Designing a minibinder against RelE

The target was RelE, the toxin of a bacterial addiction module.

Target sequence: MKQIRKLVFYKTYFFEFFERQEKKVKEKIDFGLYLLQYVNQLPGKYVGSTKEKNLFYLRIKQGSDIYRIFFCYDEDKIVVIMNGLTKKSQKIPENEIDKAISIKKQYFDEK

Starting minibinder, 64 residues: DEKEKIKEKLMASVEKLIEEIQSDTAREQAEEFIEILLEQGYEEDEIEEFVVEFLKEMIKKSYQ

Structure prediction before any mutation:
């Protein structure tokens, strides 16, 4: 299968969260990132949009936990910004979106 | 239905690879990947190739 997008991890935001997760959660996150690299259009149960242009998230479920991996596009690259965890709720906290927007701006200012 | 039968065939064909992976999520992920590819209109032989490739990458990661 042909890789259509490359992953870029901006600074250590993602890895600081990722390293603390159980093996099952790490594997599910890895699968979601694999899908982003190889599948042109993912169903909405896997990818959500935000109110911010060019800011999206992977939705990863493990038990009652919902993990969101915020990302944006930079040409043919997927820029992985940060993880968010929302326990027992499908709503994205406003402060998580605002933080992701800030980090995305930081990335584009520095690149 | 027709897609469900194809999914069952594909899961059976990759069963040995799934068992080789030391992962609690490999079976679920293979099934999800097959479903995504079926909905996108890929042929059974194409899906098998793609899923086998994915599972082999999982095996490589589990030994590193």
């Amino acid at each position: 299968m042909k890789q259509i997008r490359k992953l870029v991890f901006y600074k250590t935001y993602f890895f600081e969260f990722f390293e603390r997760q159980e093996k099952k959660v790490k594997e599910k996150i890895d699968f979601g990132l694999y899908l982003l690299q190889y599948v042109n259009q993912l169903p909405g149960k896997y990818v959500g949009s935000t109110k911010e242009k060019n800011l999206f998230y992977l939705r990863i479920k493990q038990g009652s936990d919902i993990y969101r991996i915020f990302f944006c596009y930079d040409e043919d690259k997927i820029v992985v910004i940060m993880n968010g965890l929302t326990k027992k709720s499908q709503k994205i906290p406003e402060n998580e979106i605002d933080k992701a927007i800030s980090i995305k701006k930081q990335y584009f200012d520095e690149k | 239905d027709e897609k469900e039968k194809i999914k069952e065939k594909l899961m059976a064909s990759v069963e040995k690879l799934i068992e080789e992976i030391q992962s609690d999520t490999a079976r679920e992920q293979a099934e999800e990947f097959i479903e995504i590819l079926l909905e996108q209109g890929y042929e059974e032989d194409e899906i098998e190739e793609f899923v086998v490739e994915f599972l082999k990458e999982m095996i490589k990661k589990s030994y590193q």

The site on RelE was mainly helical, running from a charged patch (Lys23, Lys24, Glu27, Lys28, Asp30) to a hydrophobic one (Phe31, Tyr34, Leu35). Loops added Met1 and several residues from Val39 to Tyr46. All structures and binding effects described here were inferred by computation, not observed in experiments.

Each step applied a few changes to the parent sequence, meaning the best design up to that point. Below, residues belong to the binder unless assigned to the target.

Step 1 changed Asp24 to Leu and Glu28 to Lys, and predicted affinity fell sharply relative to the parent sequence. Asp24 had rested against target Lys24, and Glu28 had formed a salt bridge with target Lys28. The variant could not be placed reliably, perhaps because it removed two negative charges and added a positive one beside these lysines.

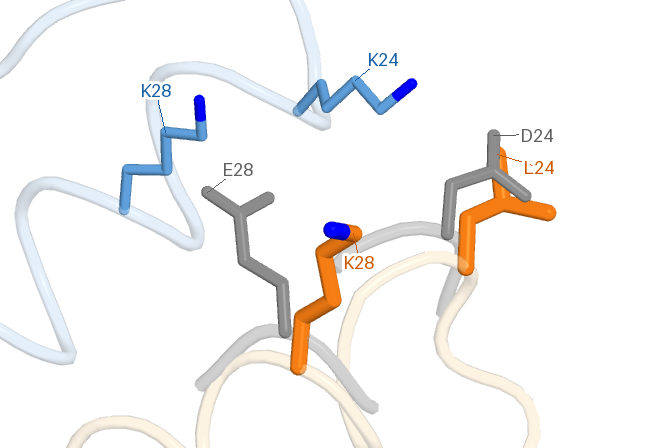
Asp24 to Leu and Glu28 to Lys, with old side chains in gray, new ones in orange, and target Lys24 and Lys28 in blue. The close-ups each come from a single predicted structure, whose polar contacts are dashed; only those that persist from model to model count as bonds in the text.

Step 2 changed Glu32 to Asp and Ile36 to Leu in helix 2, and modelled engagement with the target intensified. The shorter Asp32 stayed against target Phe31 and gained a salt bridge to target Lys45. Leu36 kept target Leu35 and Tyr46 and also reached target Val39 and Pro43, suggesting that a side chain branched farther from the backbone fitted this hydrophobic patch better. Both changes were carried forward.

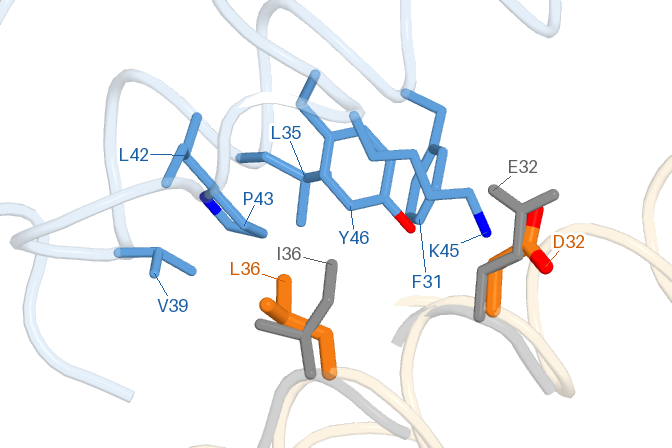
Ile36 to Leu and Glu32 to Asp, with target Phe31, Leu35, Val39, Pro43, Lys45 and Tyr46.

Step 3 changed Gln29 to Tyr, Phe33 to Thr and Glu53 to Asp, which our model estimated greatly diminished binding. Phe33 had covered target Phe31, Tyr34 and Leu35, whereas the small threonine only grazed that surface. Asp53 lost the hydrogen bond to the backbone of target Met1. Tyr29 added contact with target Lys28, but the salt bridge from Glu28 to that lysine disappeared.

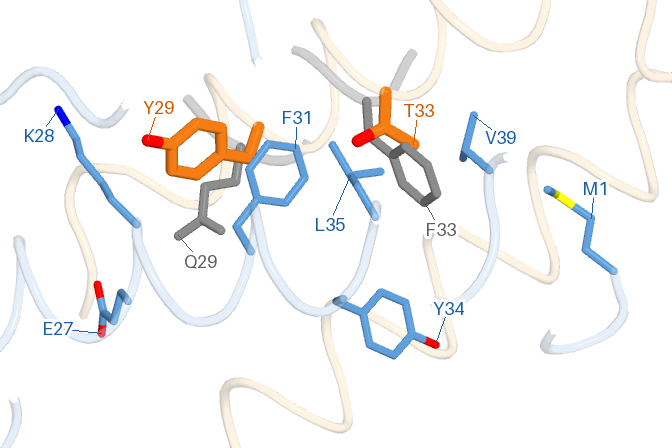
Phe33 to Thr and Gln29 to Tyr, with target Lys28, Phe31, Tyr34 and Leu35.

Step 4 changed Leu36 to Ile, Leu37 to Ser and Phe50 to Lys, and predicted binding trailed that of the parent sequence. Ile36 kept the same partners, Ser37 remained marginal, and Lys50 held target Met1 while reaching target Tyr34 and Tyr38. Polar contacts were both gained and lost elsewhere, so the cost may have come from making two hydrophobic positions polar.

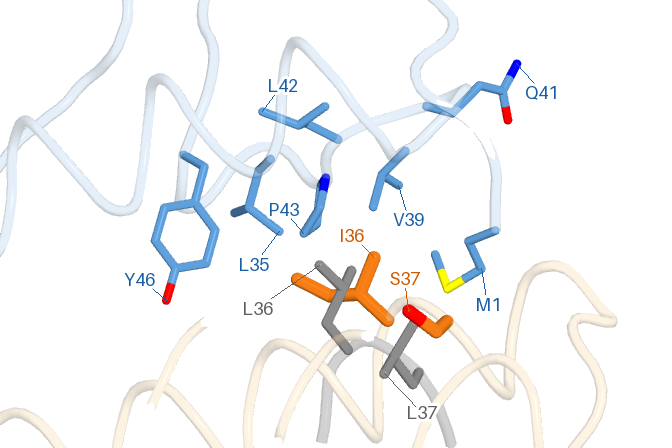
Leu36 to Ile and Leu37 to Ser, with target Met1, Leu35, Val39, Pro43 and Tyr46.

Step 5 changed Leu37 to Ile and Phe54 to Lys, and the prediction, in short, was much worse. Leu37 had only brushed target Met1, but Phe54 in helix 3 had lain against target Phe31 and Tyr34. No dependable complex emerged, plausibly because a charged chain was a poor substitute for a ring among aromatics.

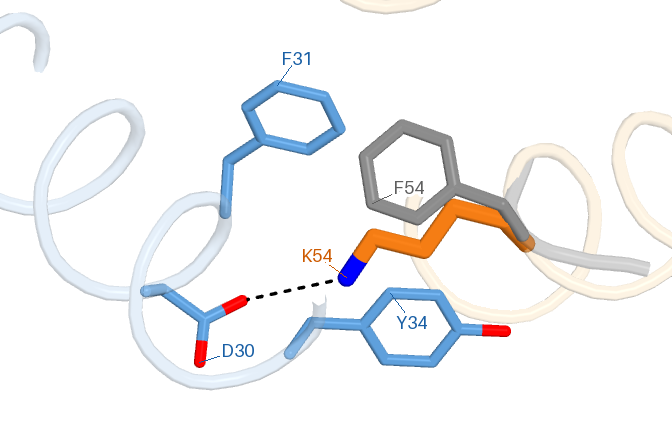
Phe54 to Lys, with target Asp30, Phe31 and Tyr34.

Step 6 changed Gln22 to Asn, Leu37 to Met and Lys61 to Ala, and computed affinity fell steeply. The old residues had made only glancing contact with target Lys23, Met1 and Asp30, respectively. The variant's position on the target was uncertain, and those slight contacts did not explain why.

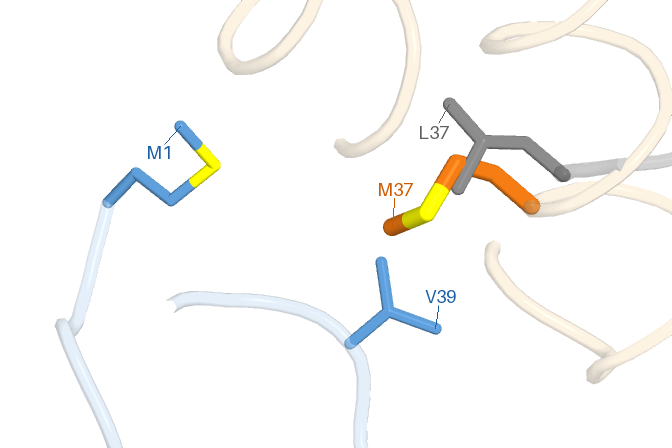
Leu37 to Met, with target Met1 and Val39.

Step 7 changed Glu28 to Asp and Phe54 to Lys, and predicted engagement faded badly. Asp28, one carbon shorter, no longer bridged to target Lys28. Lys54 stayed against target Phe31 and Tyr34 and paired with target Asp30, but Asp32 lost both its partners and Phe33 lost target Tyr34. The new salt bridge apparently could not offset this disruption.

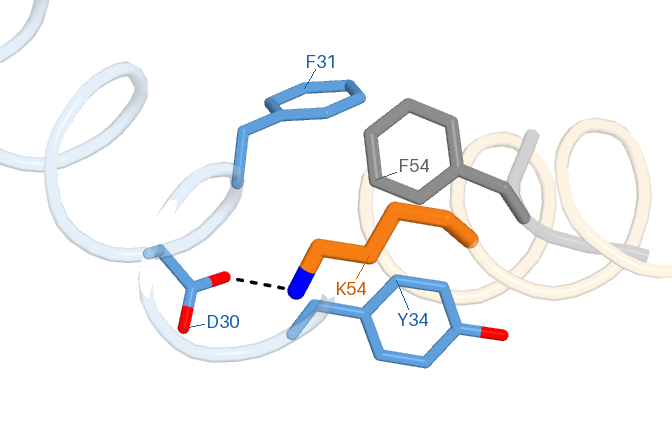
Phe54 to Lys, shown beside target Asp30, Phe31 and Tyr34.

Step 8 changed Ser23 to Ala, Asp24 to Glu and Gln40 to His, and our model estimated much weaker binding. Ala23 lacked the hydroxyl that had hydrogen-bonded to target Glu27. However, Glu24 gained a salt bridge with target Lys24, and His40 kept the bond to the backbone of target Gln41. The contacts did not account for so large a drop.

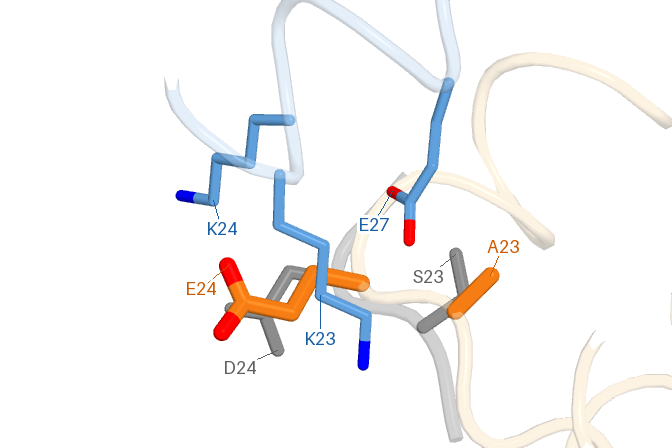
Asp24 to Glu and Ser23 to Ala, with target Lys23, Lys24 and Glu27.

Step 9 changed Ser23 to Arg, Gln29 to Asn and Phe54 to Tyr, and computed binding surpassed that of the parent sequence. From the loop before helix 2, Arg23 replaced the hydrogen bond to target Glu27 with a salt bridge and leaned on target Lys23. Asn29 kept target Phe31, and Tyr54 kept target Phe31 and Tyr34. Thr25 and Met58 also settled against target Glu27, so closer enclosure of that acid may have helped. All three changes were carried forward.

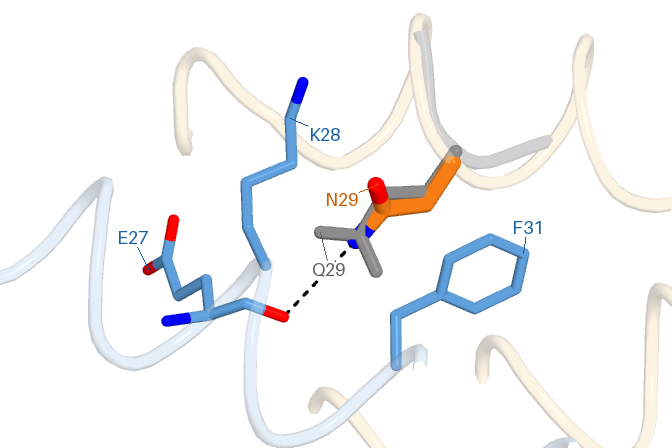
Gln29 to Asn, with target Glu27, Lys28 and Phe31.

Step 10 changed Tyr42 to Lys, Glu43 to Ser and Tyr63 to Asn, and the predicted effect was, in a word, neutral. Tyr42 had skimmed target Met1, and otherwise these positions had no lasting target contact before or after. Gln40 lost its hydrogen bond at no evident cost. The parent sequence was retained.

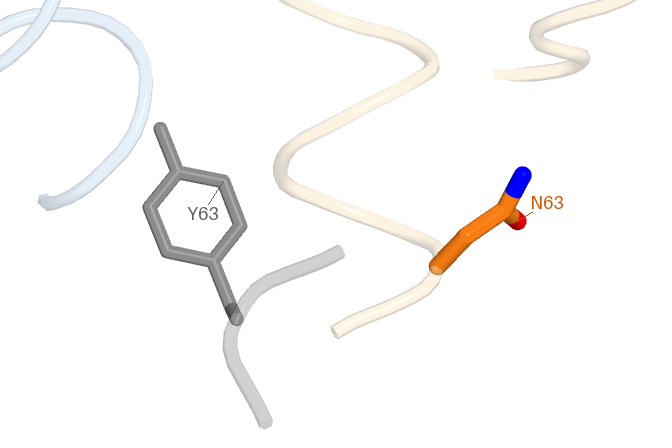
Tyr63 to Asn, with the old binder overlaid on the new pose and no target residue near enough to draw.

Step 11 changed Phe33 to Ser and Tyr42 to Trp, and expected affinity fell. Ser33 touched target Phe31 but gave up target Tyr34 and Leu35. Phe50 picked up those two residues and Trp42 met target Met1, yet this seemingly did not replace a large ring at the center of the interface.

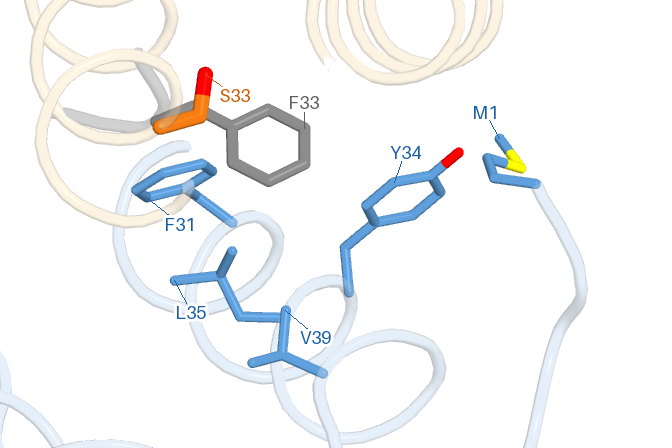
Phe33 to Ser, with target Phe31, Tyr34 and Leu35.

Step 12 changed Gln40 to Glu, Glu53 to Val and Tyr54 to His, and modelled engagement faded severely. No trustworthy arrangement was found. Valine could not reproduce the side-chain hydrogen bond to target Met1, glutamate lacked the amide that had served target Gln41, and histidine offered target Phe31 and Tyr34 a smaller, more polar ring. Any of these might have contributed.

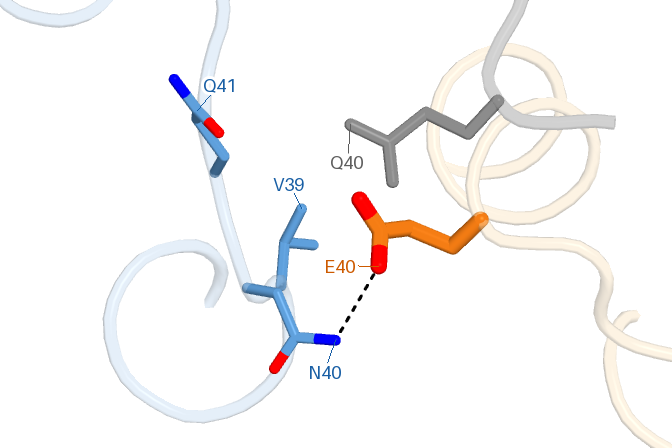
Gln40 to Glu, with target Val39, Asn40 and Gln41.

Step 13 changed Gln40 to Leu and Tyr63 to Gln, which our model estimated left binding about the same. Leu40 gave up the bond to the backbone of target Gln41, again suggesting that it was dispensable, and position 63 stayed clear of the target. Arg23 switched its salt bridge from target Glu27 to target Asp30. Neither change was kept.

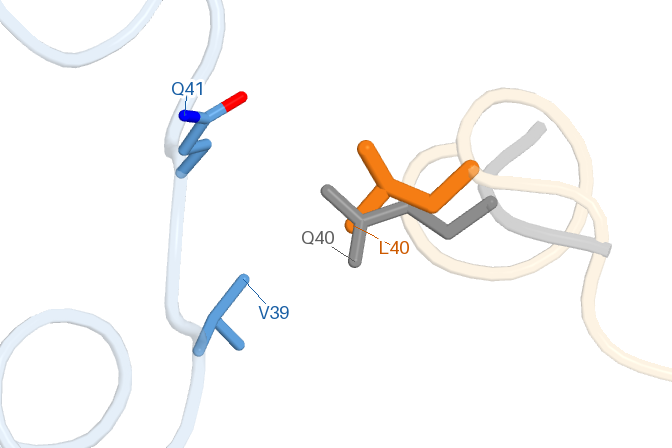
Gln40 to Leu, with target Val39 and Gln41.

Step 14 changed Arg23 to Ala, Phe50 to Trp and Tyr54 to Glu, and predicted binding lagged far behind that of the parent sequence. Ala23 lost the salt bridge to target Glu27, and Asp24 came unfavorably close to that same acid. Trp50 still met target Met1. Glu54 remained against target Phe31 and Tyr34, where a partly buried carboxylate was probably costly.

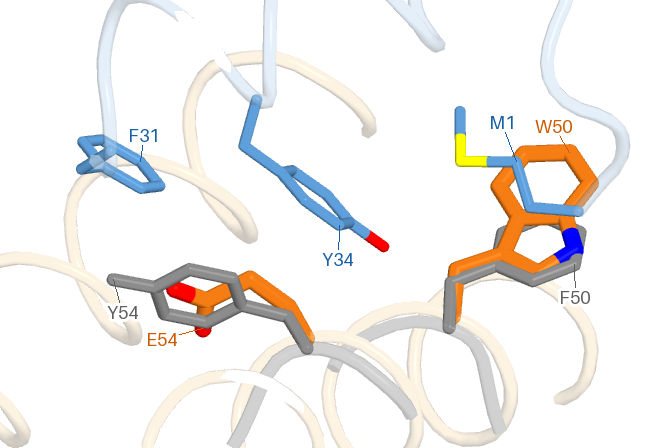
Tyr54 to Glu and Phe50 to Trp, with target Met1, Phe31 and Tyr34.

Step 15 changed Thr25 to Ile, Glu35 to Asp and Glu53 to His, and the computed verdict was, put briefly, far worse. Ile25 kept its neighbors but had no hydroxyl to offer target Glu27, and Asp35 lost a faint contact with target Lys45. His53 exchanged the backbone bond at target Met1 for contacts with target Met1, Tyr34 and Tyr38. The two original hydrogen bonds may have been worth more than the added contacts.

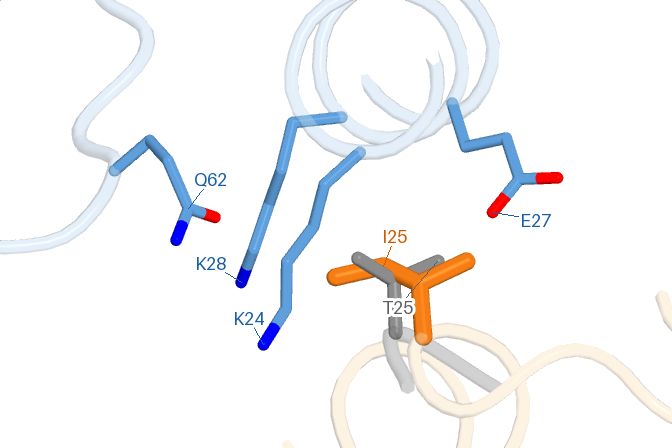
Thr25 to Ile, with target Lys24, Glu27, Lys28 and Gln62.

Step 16 changed Asn29 to Trp and Glu53 to Leu, and predicted affinity dropped sharply. The binder had no reliable placement. Tryptophan may have been too bulky for the space Asn29 had occupied beside target Phe31, and leucine could not supply the hydrogen bond to target Met1.

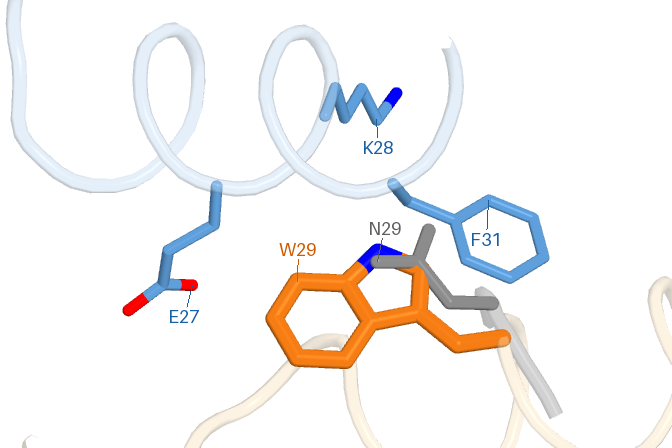
Asn29 to Trp, with target Glu27, Lys28 and Phe31.

Step 17 changed Lys16 to Pro, Glu57 to Tyr and Met58 to Phe, and modelled engagement strengthened. Glu57 had lacked a consistent partner, whereas Tyr57 lay against target Tyr34, plausibly extending the aromatic cluster along helix 3. Phe58 kept the contact with target Glu27. Position 16, in helix 1, stayed off the interface, so the contacts revealed nothing about the proline's role. All three changes were carried forward.

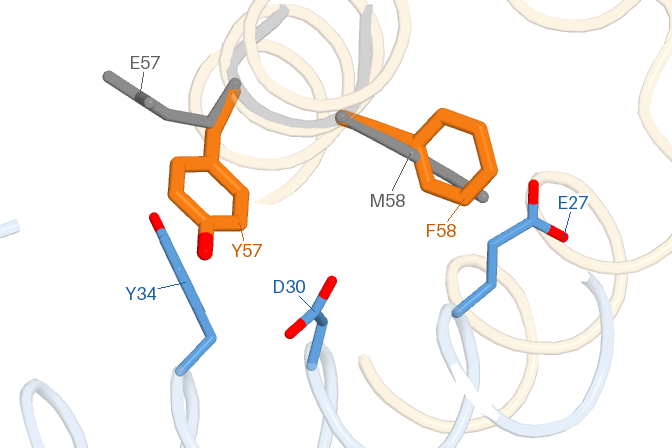
Glu57 to Tyr and Met58 to Phe, with target Glu27, Asp30 and Tyr34.

The best design combined the changes from steps 2, 9 and 17. It had a confidently modelled interface and was predicted to bind far better than the starting design.

Final sequence: DEKEKIKEKLMASVEPLIEEIQRDTARENAEDFIELLLEQGYEEDEIEEFVVEYLKYFIKKSYQ

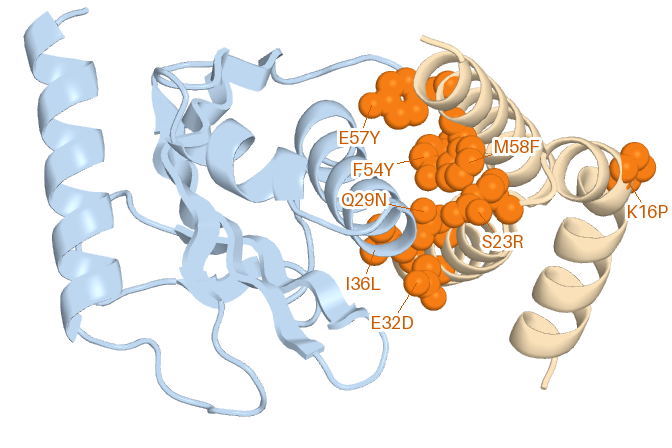
The final complex, with the target in pale blue, the binder in pale orange, and side chains that differ from the start as orange spheres.

Because changes always came in groups, the preferences at single positions remained inferences. The predictions favored a hydrophobic center over target Phe31, Tyr34 and Leu35, built from Phe33, Phe or Tyr at 54, and Tyr57. Leu36 extended it toward target Val39, Pro43 and Tyr46, and Phe50 covered target Met1. The short polar Asn29 and Asp32 suited the border of target Phe31.

Around that center, the predictions favored complementary polar groups: Arg23 and the hydroxyl of Thr25 for target Glu27, Glu28 for target Lys28, and Glu53 for the backbone of target Met1. Positions 42, 43 and 63 appeared tolerant, and position 40 accepted leucine. Predicted binding was poorer in every variant with a small residue at 33, a charged residue or histidine at 54, a large aromatic at 29, alanine at 23, or a replacement for Glu28, Leu37 or Glu53, making these the changes to avoid.